# Mutating a nanobody against cingulin

The target is cingulin from Streptococcus, possibly a single domain of it: MGQHIENKKDKLYEQLRSTQERYNAEYDKYLDEKRNFEEVMTETDDLYHSARQQIQDMEDYTVSCLRRSTEGAQLIHEFYDKVFQVQDNLEIEYRREREGVEEECSLLDKRFRKKSDKYDEELAHIRRDIYGEK

The starting binder is a nanobody (VHH) of 121 residues: QVQLVESGGGLVQAGGSLRLSCAASGYTGINNVLGWFRQAPGKEREGVAAMRWGSGKTLYADSVKGRFTISRDKGKNTVYLQMDSLKPEDTATYYCAAAKYSPREESFKQWGQGTQVTVSS

Computed backbone of the complex, before any changes:
Amino acid sequence: MGQHIENKKDKLYEQLRSTQERYNAEYDKYLDEKRNFEEVMTETDDLYHSARQQIQDMEDYTVSCLRRSTEGAQLIHEFYDKVFQVQDNLEIEYRREREGVEEECSLLDKRFRKKSDKYDEELAHIRRDIYGEK
Amino acid sequence: QVQLVESGGGLVQAGGSLRLSCAASGYTGINNVLGWFRQAPGKEREGVAAMRWGSGKTLYADSVKGRFTISRDKGKNTVYLQMDSLKPEDTATYYCAAAKYSPREESFKQWGQGTQVTVSS
């Protein structure tokens, strides 16, 4: 009789430990994926800023060349219009990529919250079985 | 959505080299991850190398570090795996794969058909 009760408690303590280990592993996995999305966002921002700077440098150089002659100077307005179009397209692409990553990161948070709630409930149940007659 | 076609597999002696190619068709986003996986008979598929398309940042399995190099050609929309100092243990079917954002294996949703690499002793 005492040995049977002791064996049941031993199984419950092992279940508690195993469940906690699985929860910790899921949390570590979530943190790693979260860091991946943060890195992706940073890399996206860096690529955008680098591209913007390259466009500005090209614009500055080209305008300085066009100003050297009357014929070139007449083209400056059209050139600025073309650069504006390139910058606008870059902004659209950047916004699309950034928003996509942000959306996926939000879904990751939501999915982990659901898993966390389930683990909290499971752990609470096991603890009640160990420490209470509930 | 990307379609992937591998080429460059074959038979090579131990210590030799091969270069695998993976031609991607369709749009490859700047945040996409292109990767190489391999599976030997009776073994689980394992990641070999991966690269984020836009940044060029790379990851390698410990078993291939220093021997394999992943690279890309943006103009051809192609990723490569240069395999040097090949060992019989590298014998496997090699797959190209793409993931939208994460280099974790479960995130790779597009897969090529595979190309066989056989390394003889």

Both chains are numbered sequentially, without an antibody numbering scheme. Every structure and binding outcome here is computed from a predicted interface rather than measured.

The site is helical and strongly acidic, spanning target residues from K29 to L47 and from E97 to R111. In the binder's CDR1, I30 rests against target E97, while N31 packs on V40 and hydrogen bonds to T44 and E97. In CDR2, R52 hydrogen bonds to target N36 and forms a salt bridge with E43, and K57 pairs with E39. In CDR3, Y101 covers target F37, G100, V101 and E104, S102 hydrogen bonds to E33, and R104 lies against K29 while pairing with E33.

Each step mutates the running best, initially the starting binder, and is compared with it.

## Step 1: Y101->D

In terms of binding the target, Y101->D is predicted to make the binder inferior to the running best. The tyrosine lies against target F37, G100, V101 and E104; with aspartate, no reliable complex emerges. A short, negative side chain probably gives up that packing and repels the nearby glutamates. The mutation is dropped.

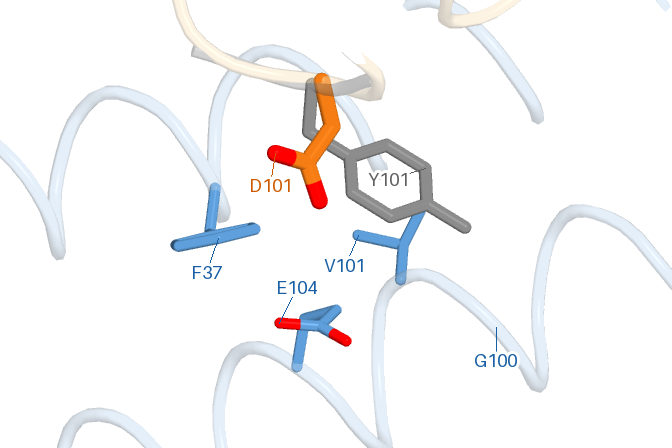
Y101->D overlaid on the earlier pose near target F37, G100, V101 and E104, with the old side chain gray, the new one orange and target residues blue. The close-ups each come from a single predicted structure, whose polar contacts are dashed; the discussion ignores those that don't recur across predictions.

## Step 2: I30->K

Should I30->K be made, recognition of the target is expected to deteriorate. Lysine might seem a natural partner for target E97, which the isoleucine touches, yet the variant cannot be placed with confidence. The position may suit a compact, nonpolar side chain better, and I30 stays.

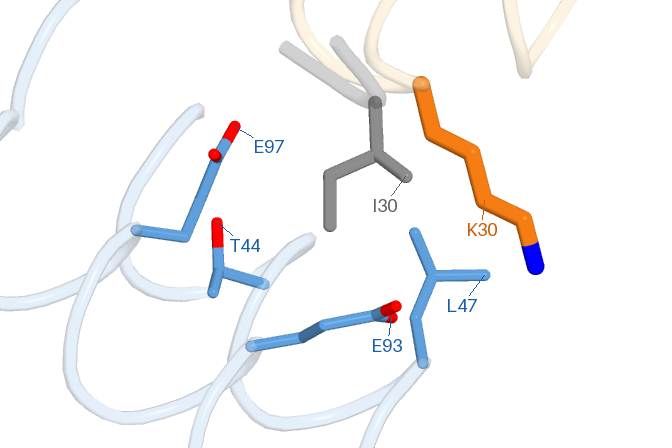
I30->K with target T44, L47, E93 and E97.

## Step 3: P103->V

By prediction, P103->V is a loss for binding. This CDR3 proline only grazes target N36, but the valine variant has no dependable pose. Proline restricts the backbone, so it may help shape the loop for its contacting neighbors. It is retained.

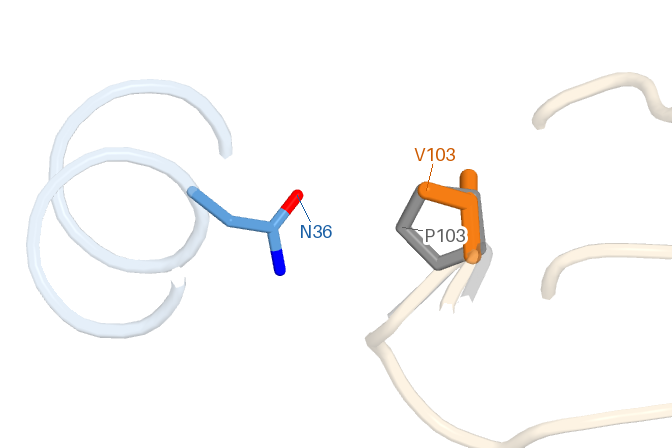
P103->V beside target N36.

## Step 4: Y101->P

In the Y101->P variant, the binder's modelled hold on the target is weaker. The ring's contacts with target F37, G100, V101 and E104 give way to an uncertain placement. Proline probably reaches too little of this patch and may also distort CDR3. The running best stands.

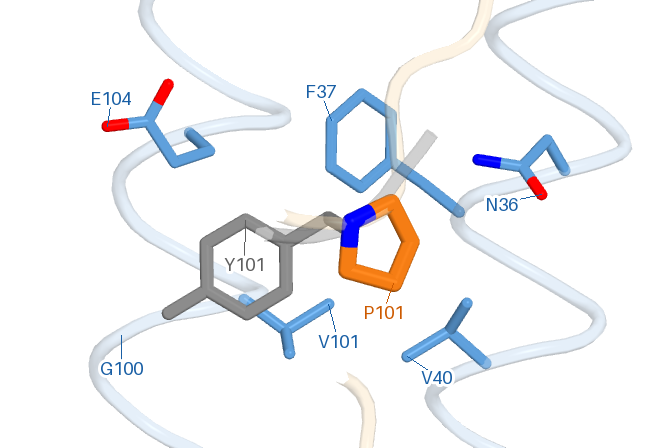
Y101->P overlaid on the earlier pose, with target N36, F37, V40, G100, V101 and E104.

## Step 5: I30->R and S55->Y

Together, I30->R and S55->Y leave the binder inferior to the running best in predicted binding. Beforehand, I30 packs on target E97 and S55, in CDR2, skims E43 and L47; afterward, no convincing pose is found. The result echoes lysine at position 30, but the two mutations cannot be judged separately. Neither is kept.

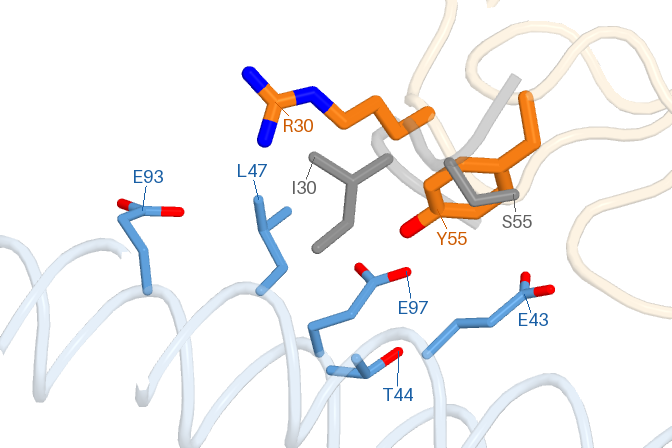
I30->R and S55->Y with target E43, T44, L47, E93 and E97.

## Step 6: Y101->R

With Y101->R, recognition of the target is predicted to improve. Arginine keeps the packing on target G100 and V101, forms salt bridges with both E97 and E104, and gains a backbone hydrogen bond with N36. The contact with F37 disappears, as does binder I30's contact with E97.

The exchange appears worthwhile because arginine's long stem can still pack while its broad, positive guanidinium group engages two carboxylates. This variant becomes the running best.

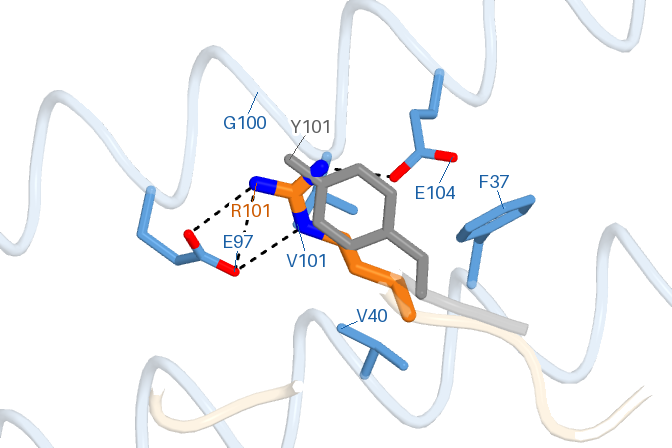
Y101->R with target F37, V40, E97, G100, V101 and E104.

## Step 7: S102->F

The prediction makes S102->F a large loss for binding. Serine hydrogen bonds to target E33, whereas the phenylalanine variant finds no settled position. The ring cannot replace the hydroxyl's bond and may be too bulky here. S102 remains.

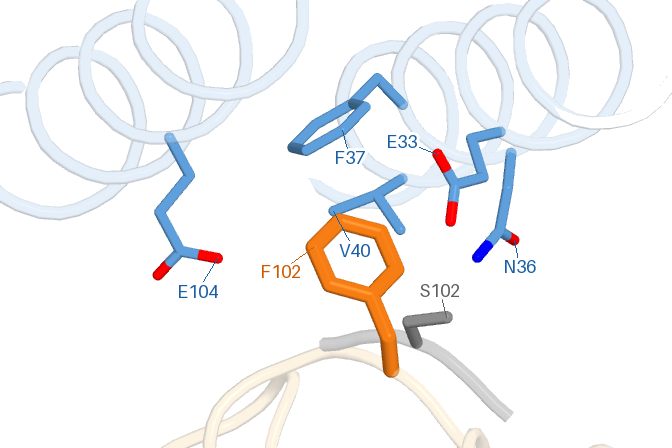
S102->F with target E33, N36, F37, V40 and E104.

## Step 8: E105->L

In the E105->L variant, the computed hold on the target is essentially unchanged. Neither side chain at this CDR3 position makes a lasting target contact. Elsewhere, binder I30 regains its packing on target E97, while binder R104 loses its salt bridge with E33 and a hydrogen bond to the K29 backbone. These shifts may offset each other, and the mutation is not adopted.

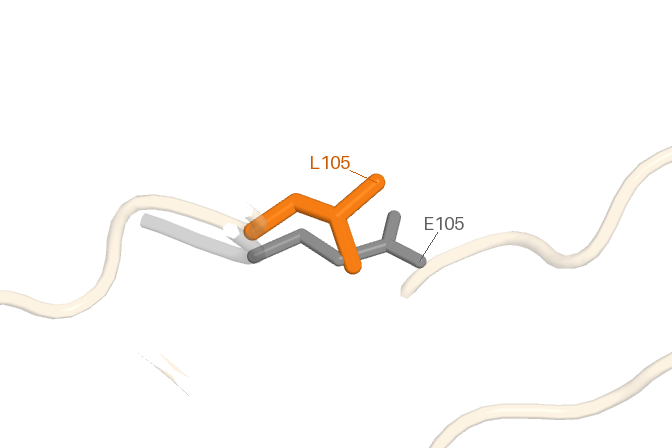
E105->L, with no target residue close enough to draw.

## Step 9: S55->Y and S107->K

For binding the target, S55->Y with S107->K is predicted to be superior to the running best. Where S55 only brushes target E43, tyrosine packs on E43 and L47 and hydrogen bonds to D46. In CDR3, K107 makes as little contact with target E33 as the serine does. Binder I30 returns to target E97, R52 gains packing on V40 and E43, and R104 loses its bridge to E33.

The new contacts point to the tyrosine, whose ring extends the interface, although no variant isolates its contribution. Both mutations are carried forward.

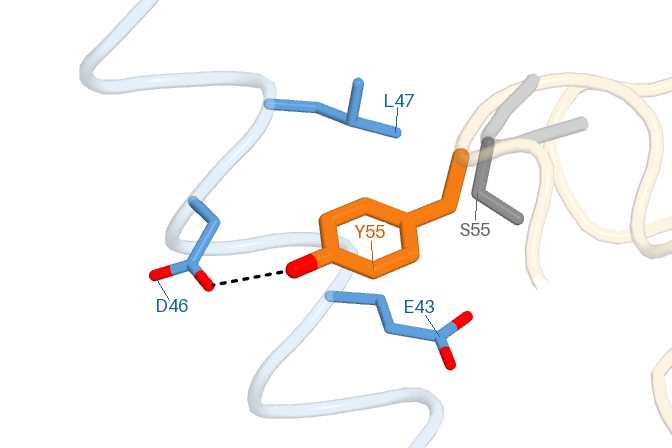
S55->Y with target E43, D46 and L47.

## Step 10: E105->L

Should E105->L be made in this background, predicted recognition deteriorates sharply. Position 105 again has no persistent target contact. Binder R52 loses its packing on target V40 and E43, and binder R104 no longer lies close to the like charge of K29. These changes do little to explain so large a drop. A mutation that is neutral in one background can evidently be costly in another, and E105 stays.

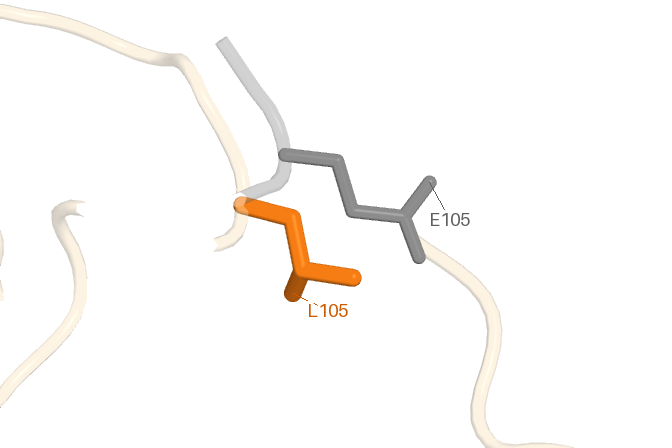
E105->L, with no target residue within drawing range.

## Step 11: T28->I

According to the prediction, T28->I is a gain for binding. Neither threonine nor isoleucine at this CDR1 position touches the target consistently, so contacts do not explain the result. An effect on loop shape is possible but unproven. The variant becomes the running best.

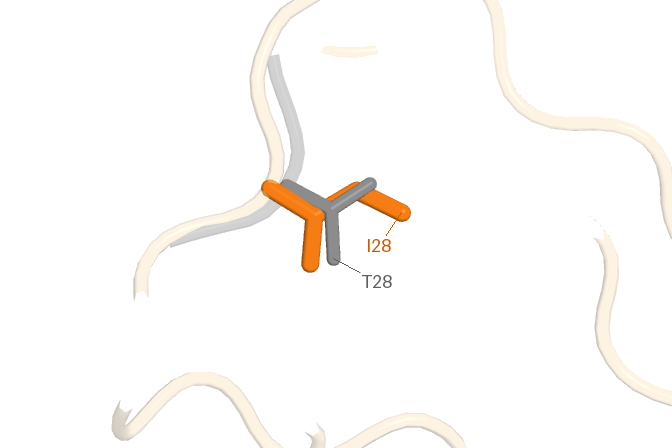
T28->I, with no target residue near enough to show.

## Step 12: R52->V and R101->L

In the variant with R52->V and R101->L, the expected hold on the target is much weaker. R52 engages target N36 and E43, and R101 bridges E97 and E104; without them, the complex cannot be modelled with confidence. Nonpolar side chains cannot form those salt bridges, a likely cause, though each mutation's share is unknown. Both arginines are retained.

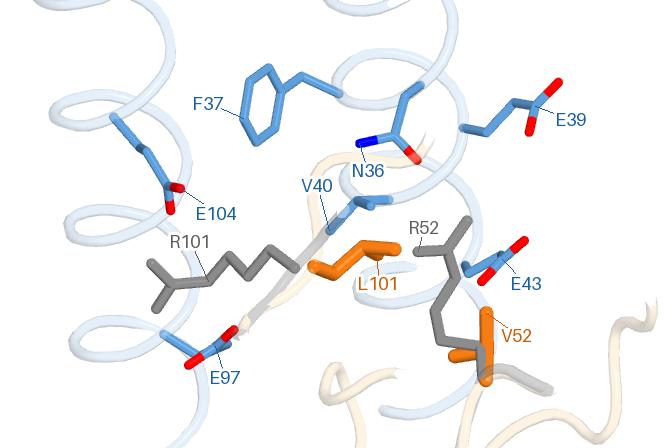
R52->V and R101->L overlaid on the earlier pose, with target N36, F37, E39, V40, E43, E97 and E104.

## Step 13: R101->K

In predicted binding, R101->K makes the binder far inferior to the running best. The charge is conserved, yet the arrangement bridging target E97 and E104 gives way to an unreliable pose. Lysine is shorter and lacks the flat, broad end shared by arginine and tyrosine, which suggests that shape matters alongside charge. R101 stays.

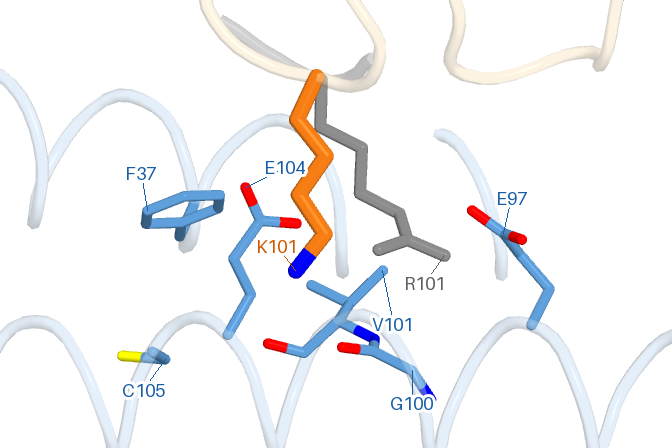
R101->K overlaid on the earlier pose, with target F37, E97, G100, V101, E104 and C105.

## Step 14: K100->H

If K100->H is made, recognition of the target is expected to deteriorate greatly. Both side chains at this CDR3 position make only glancing contact with target E104. However, binder R52 loses its packing and salt bridge with target E43, and binder R104 is no longer close to the like-charged K29. Histidine is mostly uncharged, so it may weaken attraction to the acidic surface, or it may shift the loop. The lysine is kept.

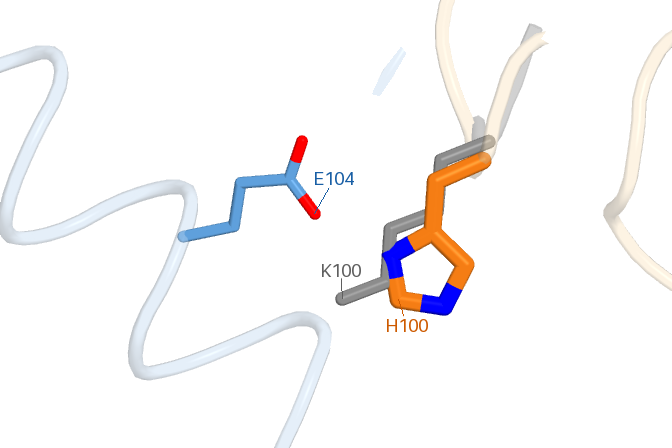
K100->H beside target E104.

## Step 15: K57->Y

As computed, K57->Y is a major loss for binding. Lysine forms a salt bridge with target E39, and the tyrosine variant yields no trustworthy pose. A neutral ring presumably cannot substitute for that charge pair. The running best is unchanged.

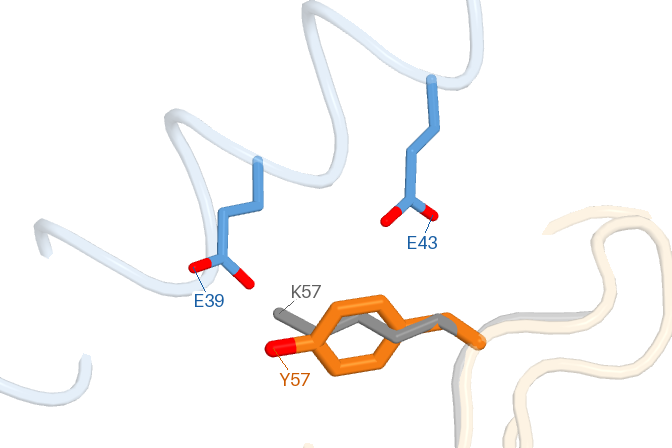
K57->Y overlaid on the earlier pose, with target E39 and E43.

## Step 16: N31->Y and Y55->F

With N31->Y and Y55->F, the binder's predicted hold is far weaker. N31 packs on target V40 and hydrogen bonds to T44 and E97, while Y55 rests on E43 and L47; the double mutant has no well-defined placement. A large ring may disrupt the asparagine's bonds, but the lost hydroxyl at 55 could also contribute. Neither mutation is kept.

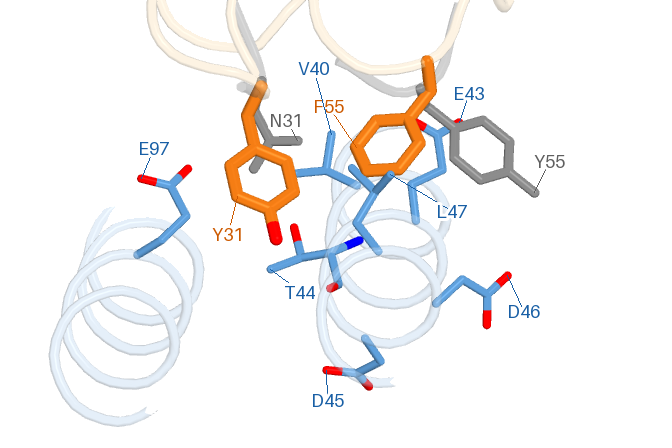
N31->Y and Y55->F overlaid on the earlier pose, with target V40, E43, T44, D45, D46, L47 and E97.

## The resulting design

The overall best comes from step 11 and carries T28->I, S55->Y, Y101->R and S107->K: QVQLVESGGGLVQAGGSLRLSCAASGYIGINNVLGWFRQAPGKEREGVAAMRWGYGKTLYADSVKGRFTISRDKGKNTVYLQMDSLKPEDTATYYCAAAKRSPREEKFKQWGQGTQVTVSS

It is predicted to bind far better than the starting nanobody, with moderate confidence in its interface. In this model, binder Y55 keeps its packing but not its hydrogen bond to target D46. Binder R104 and K107 sit near like charges, target K29 and R111 respectively.

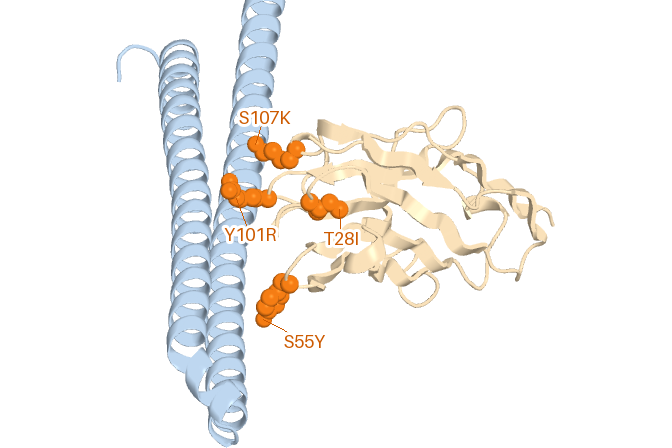
The final complex, with the target pale blue, the binder pale orange and side chains that differ from the start as orange spheres.

## What this target wants

The predictions favor positive side chains placed precisely against the target's glutamates: R101 between E97 and E104, R52 at E43, and K57 at E39. Position 101 does best with arginine and accommodates tyrosine, whereas aspartate, proline and lysine fare poorly.

Around these charges, the models favor small hydrogen bonding residues, N31 for target T44 and E97 and S102 for E33. Packing comes from I30 on target E97 and Y55 on E43 and L47, though the tyrosine's gain is seen only together with K107. The favored design also has I28, K100, P103 and E105, despite their slight or absent contacts.

The predictions argue against removing the central salt bridges, putting a bulky ring at 102, or adding positive charge at 30 simply because a glutamate lies nearby.